# Reshaping a minibinder against dehydratase CTB10

The target is dehydratase CTB10, from Mycosphaerellaceae.

Target sequence: MGSIGEPNRLLCWSIYVTKKPDQSEEDHHNHVSKVNAPMMIPFLKKYGIVRYTVKHNDAHSKPKQAALMAGQPEENVLAYDTVFEMIVKDIESIQTMQKDEEFLRTTIPDHFNFADMTRSKGSLTWIEEFTF

Starting minibinder: SPDEAEEFERLTNLAFAAIWVGFQEVNARGLSDEVRRELERIVRDFEATGDPRAALAKLRAWYEANGMAEEFEFLVRVFER

The predicted pose of the binder on its target:
């Protein structure tokens, strides 16, 4: 039984996105919220994605981040504009979704309306949650 | 024409999909920084020209050079009408 990724552990796939250089911050975040994220919903349901969050780093959060991290060198602050996170039970859900023809045809190309694809970064982690 | 506009959109979306998948494959296969920079140059050229046929020719060659010809042909089939 001792397989990696025990059945009750959830995985989080995170994609760190930088906006297009000549797109305003407001246009970037509006496109993500109003266009791209809604496109995802049918696929999230189809492939049983447990949780989906979009984290926005914009004019609302940036001054607060600067205050929180005062005195930190610039290289200690991650440079990104948006993080997409999918929580799944196993990576097969993500792998199958990535091969879905409608997903490839519609949702994937939309990334070029808001993201600099040359700067996107990803991570895959498992999560441990503590309640309080 | 409507047919030409549809074809341009289709090829543009295919190019975008191939770029996105290409970056995922670079990471998944552990391809070198040089291979990644080649893909980045294709992206910059496409952004400058807006020419999806030119972009796709470069993408096909890049996929083939890196042992991913079947992955590229799968994407081609996905975007056929």
């Amino acid at each position: 039984m001792g397989s990696i990724g025990e059945p009750n552990r959830l995985l989080c796939w995170s994609i760190y996105v930088t906006k297009k250089p000549d797109q305003s911050e407001e246009d970037h975040h509006n496109h993500v919220s109003k266009v791209n994220a809604p496109m995802m919903i049918p696929f999230l349901k189809k492939y049983g994605i447990v949780r989906y969050t979009v984290k926005h780093n914009d004019a609302h959060s940036k001054p607060k981040q600067a205050a929180l991290m005062a005195g930190q060198p610039e290289e200690n602050v991650l440079a990104y504009d948006t993080v997409f996170e999918m929580i799944v039970k196993d990576i097969e859900s993500i792998q199958t979704m990535q091969k879905d023809e409608e997903f490839l045809r519609t949702t994937i190309p939309d990334h070029f309306n808001f993201a600099d694809m040359t700067r996107s970064k990803g991570s895959l982690t498992w999560i441990e949650e503590f309640t309080f | 024409s409507p047919d030409e506009a549809e074809e341009f959109e289709r090829l543009t979306n295919l190019a975008f999909a191939a770029i996105w998948v290409g970056f995922q494959e670079v990471n998944a296969r552990g391809l070198s920084d040089e291979v990644r920079r080649e893909l980045e140059r294709i992206v910059r050229d496409f952004e400058a020209t807006g020419d999806p046929r030119a972009a796709l020719a470069k993408l096909r060659a890049w996929y083939e050079a890196n042992g991913m010809a079947e992955e590229f042909e799968f994407l081609v089939r996905v975007f056929e009408r």

All structures and binding outcomes here are computed, and none is measured in an experiment.

## Candidate 1: F16H

Binder residue F16, on helix 1, rests against the target's P109 and F112. Swapping it for histidine leaves predicted binding about the same, so the starting design remains the current lead. H16 touches the same residues, which suggests that a smaller, more polar ring can cover this patch about as well.

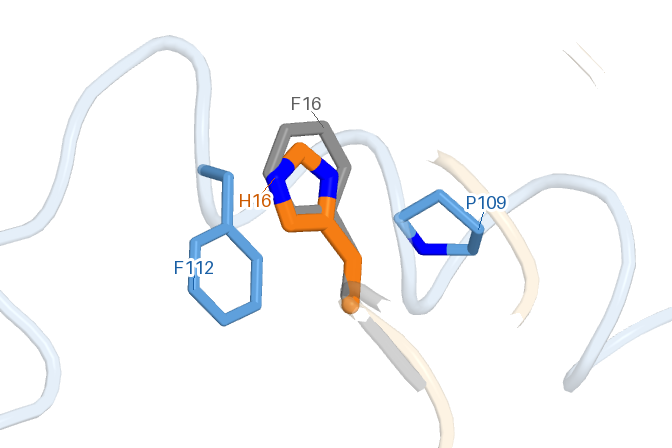
F16H beside target P109 and F112, with the old side chain in gray, the new one in orange and target residues in blue. Each close-up shows one of several predicted models, with close polar atoms joined by dashes; a bond that most other predictions lack is treated as absent in the text.

## Candidate 2: F16R

Arginine now replaces the same phenylalanine over target P109 and F112. The swap is predicted to boost binding, and this candidate becomes the current lead. R16 keeps those contacts, probably through its long hydrocarbon stem, while binder F23 loses touch with target T118. These contacts alone do not explain the gain.

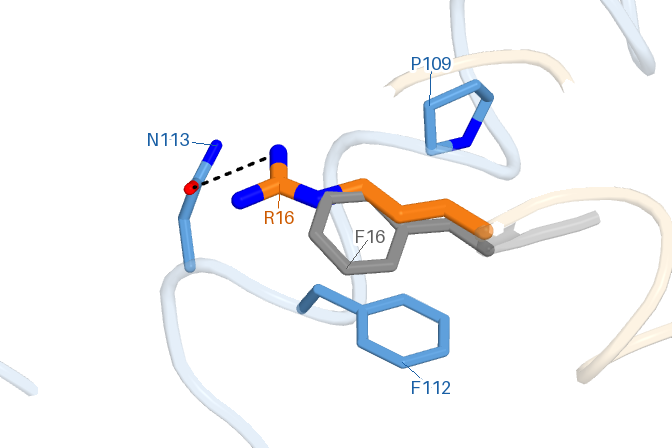
F16R with target P109, F112 and N113.

## Candidate 3: W20N + F79D

Binder W20, on helix 1, lies against target Q98, I108 and M117, while F79, on helix 4, meets target L104 and R105. The double swap underperforms badly in silico.

N20 still reaches I108 and M117 and hydrogen-bonds to target H111, but D79 has no stable partner. A new salt bridge links binder E47 to target K20. The polar gains probably cannot repay the loss of large rings that bury nonpolar surface, though the cost cannot be assigned to either swap.

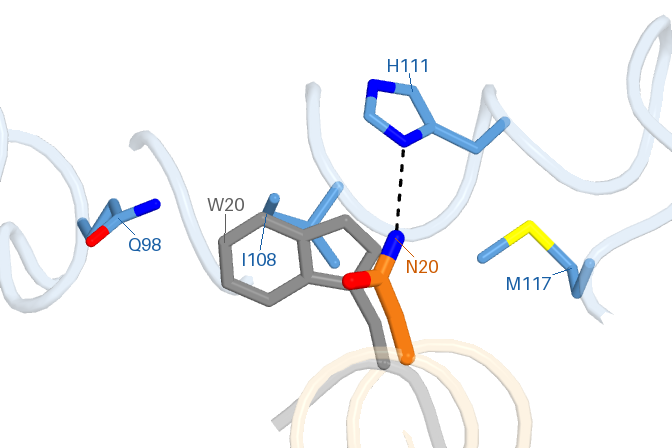
W20N with target Q98, I108, H111 and M117.

## Candidate 4: F74Y

On binder helix 4, F74 leans against target L104. Adding a hydroxyl to its ring makes little difference in silico, and the swap is not kept. Y74 contacts target E101 instead and hydrogen-bonds to it, apparently an even trade for the hydrophobic contact.

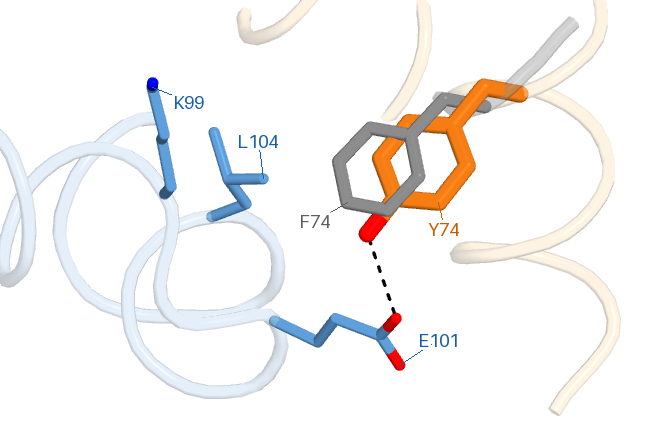
F74Y with target K99, E101 and L104.

## Candidate 5: V78N

Binder V78, also on helix 4, touches target E101 and R105, with a backbone hydrogen bond to R105. With asparagine here, the design is less likely to bind, by the model. N78 stays against both residues and hydrogen-bonds to R105 and the E101 backbone. An amide must shed water to enter an interface, and these bonds may not cover that cost.

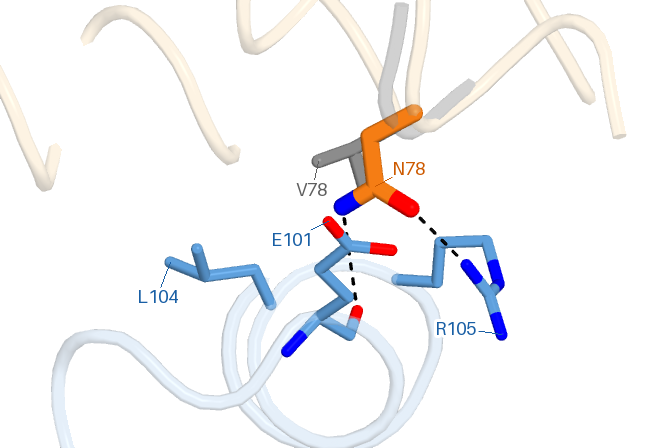
V78N with target E101, L104 and R105.

## Candidate 6: V78F

Phenylalanine takes the place of the same valine beside target E101 and R105. This swap is predicted to diminish binding sharply. F78 still meets both residues, but neighboring binder F79 loses its contact with target L104. The ring may be too bulky for the site, disturbing the packing next to it.

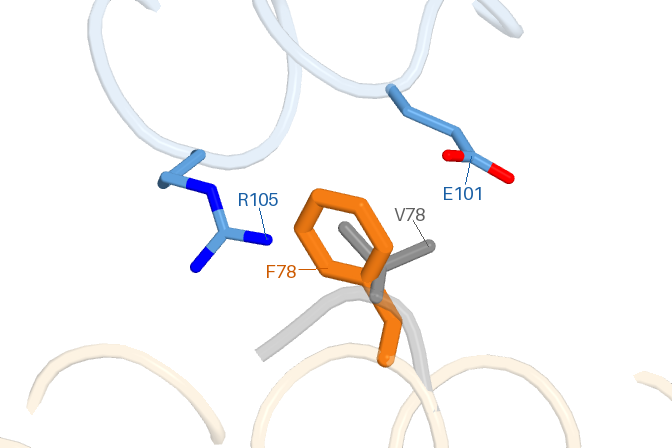
V78F with target E101 and R105.

## Candidate 7: N13G + A17T

Both positions lie on binder helix 1, where N13 contacts target P109 and A17 only grazes target L104 and I108. The pair outperforms the current lead in silico and is carried forward alongside F16R.

G13 hardly reaches P109, but T17 fits against L104 and I108 and hydrogen-bonds to the L104 backbone. Elsewhere in the binder, R16 gains a hydrogen bond to the P109 backbone, F79 reaches P109, E47 forms a salt bridge with target K20, and L75 leaves L104. Threonine's methyl and hydroxyl plausibly suit a small nonpolar site edged by backbone, and glycine may let the helix settle closer. Neither swap is tested alone, so the credit belongs to the pair.

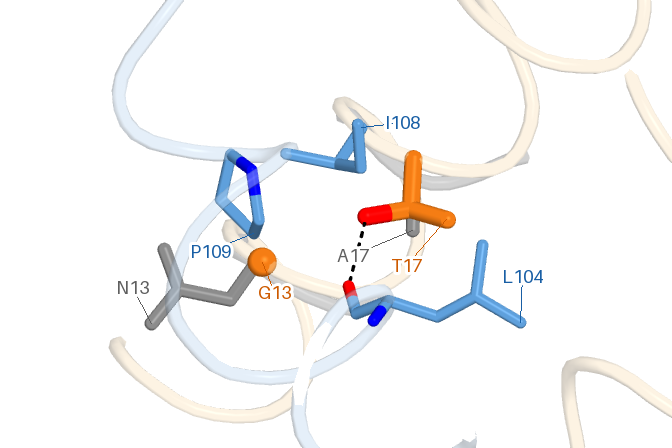
N13G + A17T with target L104, I108 and P109.

## Candidate 8: R16Y + E47W

In the current lead, R16 lies across target P109 and F112 and hydrogen-bonds to target N113 and the P109 backbone. Binder E47, on helix 2, pairs with target K20. Swapping both makes the design far less likely to bind, by the model.

Y16 keeps the packing without the hydrogen bonds, and W47 gives up the salt bridge for contact with target D116. The lost polar interactions are a likely cause, though the share of each site is unknown.

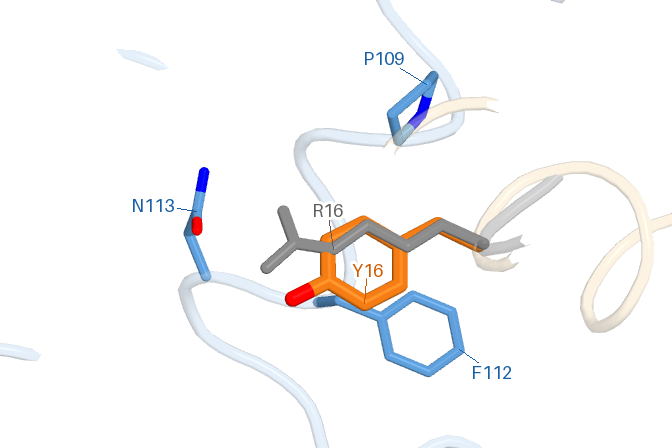
R16Y with target P109, F112 and N113.

## Candidate 9: T17F

Binder T17 nestles against target L104 and I108 and bonds to the L104 backbone. Phenylalanine here is predicted to diminish binding greatly. The model finds no reliable placement for this candidate, so its contacts cannot be read. A plausible inference is that a space suited to alanine or threonine cannot hold a ring.

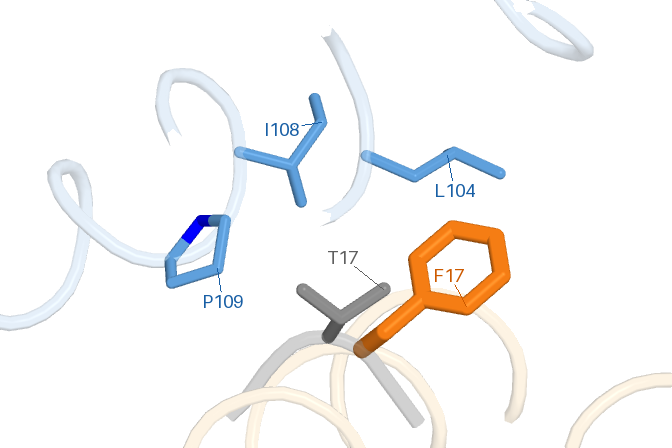
T17F with target L104, I108 and P109.

## Candidate 10: R81Y

R81, in the loop that ends the binder, sits near target R105, another positive charge. A tyrosine here leaves predicted binding essentially unchanged, and the lead keeps its arginine. Y81 makes no lasting contact with the target. The repulsion it removes may be weak at an exposed chain end.

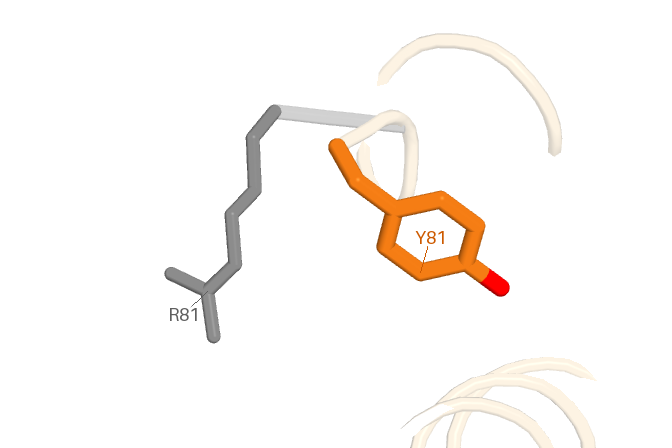
R81Y, with the old binder laid onto the new pose and no target residue close enough to draw.

## Candidate 11: F74Y

The tyrosine swap returns on the updated lead, where F74 still touches target L104. The candidate ties in silico and is set aside. Y74 again exchanges L104 for contact and a hydrogen bond with target E101, supporting the idea that either ring serves here.

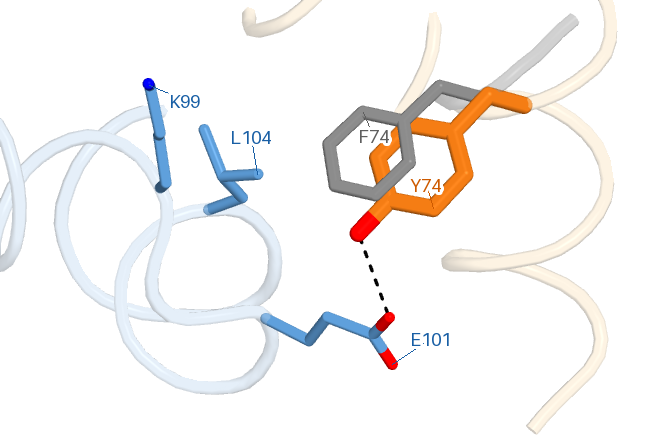
F74Y on the updated lead, with target K99, E101 and L104.

## Candidate 12: R16Q + V78D

Binder R16 covers target P109 and F112 and bonds to P109 and N113, while binder V78 touches target E101 and makes a backbone hydrogen bond to R105. Together, the swaps underperform in silico.

Q16 retains only the packing. D78 forms a salt bridge with R105 but brings its negative charge close to E101. Binder F74 also parts from target L104, and binder F79 from P109. Repulsion and the lost interactions may jointly outweigh the new bridge.

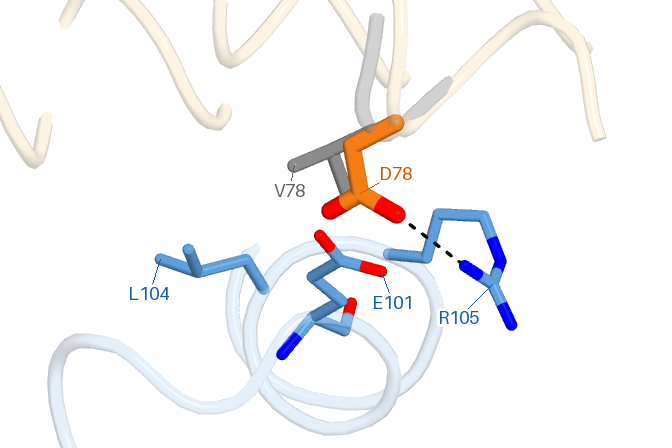
V78D with target E101, L104 and R105.

## Candidate 13: I19W

I19, on binder helix 1, contacts target F112. By the model, a tryptophan version is about as likely to bind, so isoleucine stays. W19 extends from F112 to target M117 and T118, but binder W20 loses M117, and binder E40 and V43 lose T118. The larger ring seems to take over surface that its neighbors already cover.

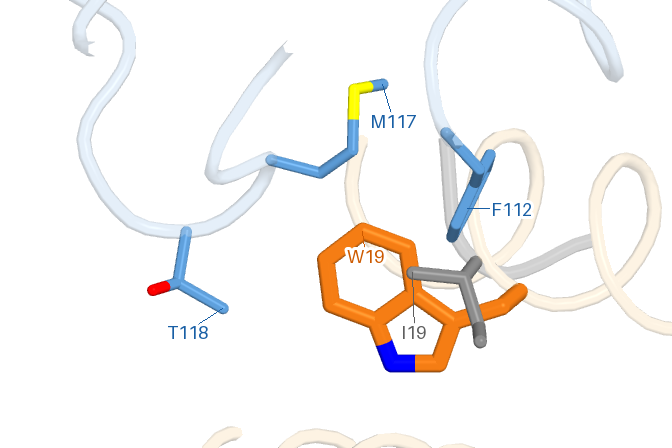
I19W with target F112, M117 and T118.

## Candidate 14: W20T + F23T

On binder helix 1, W20 spans target Q98, I108 and M117, and F23 meets target M117 and T118. Putting threonine at both positions is predicted to diminish binding.

T20 touches target I108, H111 and M117, while T23 only brushes M117. Binder F46 and L75 pick up target F112 and L104, respectively, and binder R81 is no longer close to target R105. However, target P109 loses its hydrogen bond from binder R16 and its contact with F79. The interface appears to shift without making up for the missing rings.

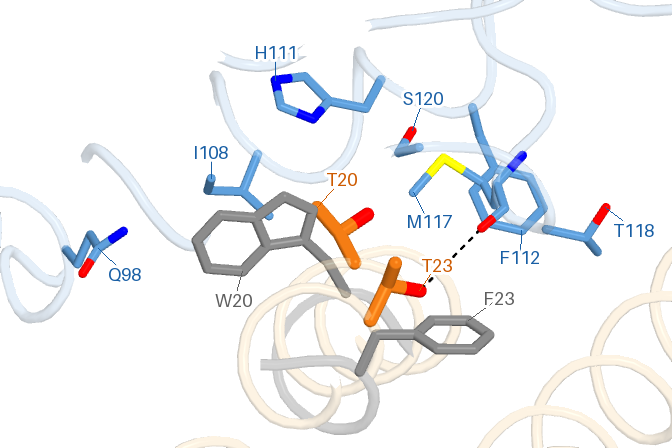
W20T + F23T with target residues including Q98, I108, H111, M117 and T118.

## Candidate 15: V43K + E47W

Along binder helix 2, V43 rests on target T118 and E47 forms its salt bridge with target K20. In silico, this combination underperforms by a wide margin.

K43 scarcely reaches T118, and binder E40 loses it too. W47 lies against K20 and target F112 but cannot pair with the lysine's charge. Both candidates containing E47W fare very poorly, which casts suspicion on that swap, although neither isolates it.

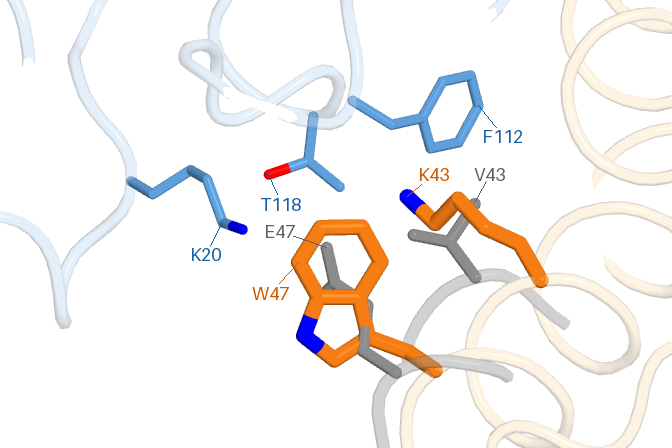
V43K + E47W with target K20, F112 and T118.

## Candidate 16: R37E

R37, on binder helix 2, has no consistent contact with the target. Reversing its charge has no clear effect on predicted binding, and the current lead stands. E37 finds no partner either, so the position probably lies outside the working interface.

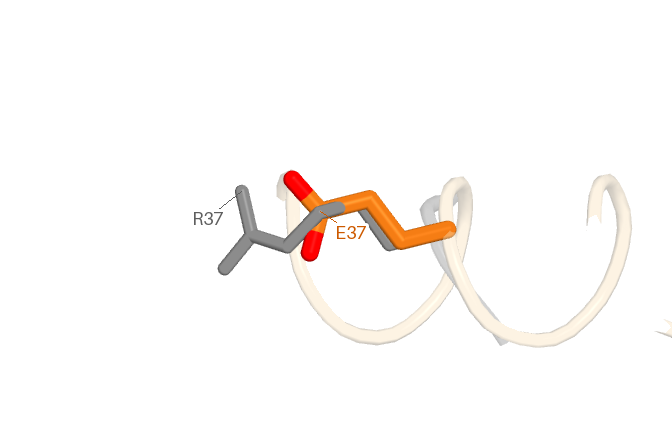
R37E, with no target residue near enough to draw.

## Candidate 17: R16M + F74Y

Binder R16 sits over target P109 and F112, with hydrogen bonds to P109 and N113, and binder F74 meets target L104. With both swapped, the design is less likely to bind, by the model.

M16 preserves the packing but not the hydrogen bonds, and Y74 again bonds to target E101. Because F74Y alone is neutral on this lead, R16M is the likely cause. Methionine resembles arginine's stem but lacks its hydrogen-bonding tip.

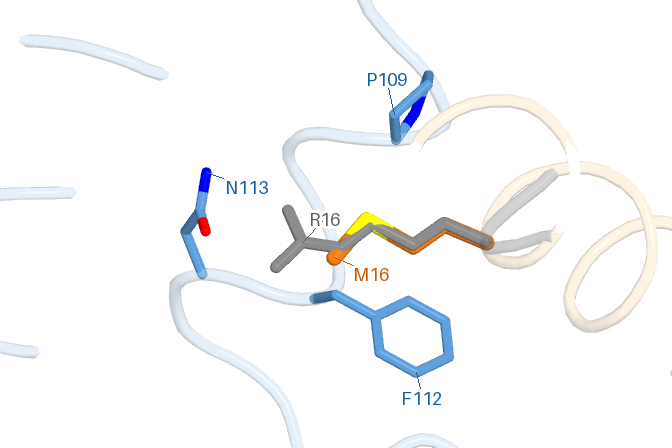
R16M with target P109, F112 and N113.

## The final design

The best design overall is candidate 7, which carries N13G + F16R + A17T. It is predicted to bind far better than the start, and its interface is modelled with confidence.

Final sequence: SPDEAEEFERLTGLARTAIWVGFQEVNARGLSDEVRRELERIVRDFEATGDPRAALAKLRAWYEANGMAEEFEFLVRVFER

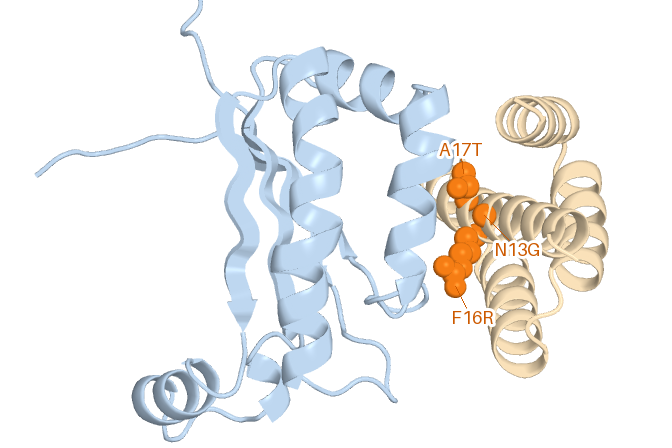
The whole final complex, with the target in pale blue, the binder in pale orange and side chains that differ from the start as orange spheres.

## What CTB10 wants from a binder

The predictions favor a helix 1 that combines nonpolar packing with hydrogen bonds to the target's backbone. Arginine is the preferred residue tried at binder position 16, covering target P109 and F112 while bonding to P109 and N113. A small threonine at 17, introduced with glycine at 13, suits target L104 and I108.

They also favor keeping the binder's aromatic W20, F23 and F79 against the target surface around L104, I108 and M117. On helix 2, they favor binder V43 against target T118 and an acidic E47 opposite target K20. The evidence for these positions comes only from paired swaps. At binder position 78, compact, nonpolar valine does best.

The changes to avoid, by the model, are bulky rings at binder positions 17 and 78, polar replacements at 78, and probably tryptophan at 47. The swaps tried alone at binder positions 19, 37, 74 and 81 are tolerated but bring no predicted gain.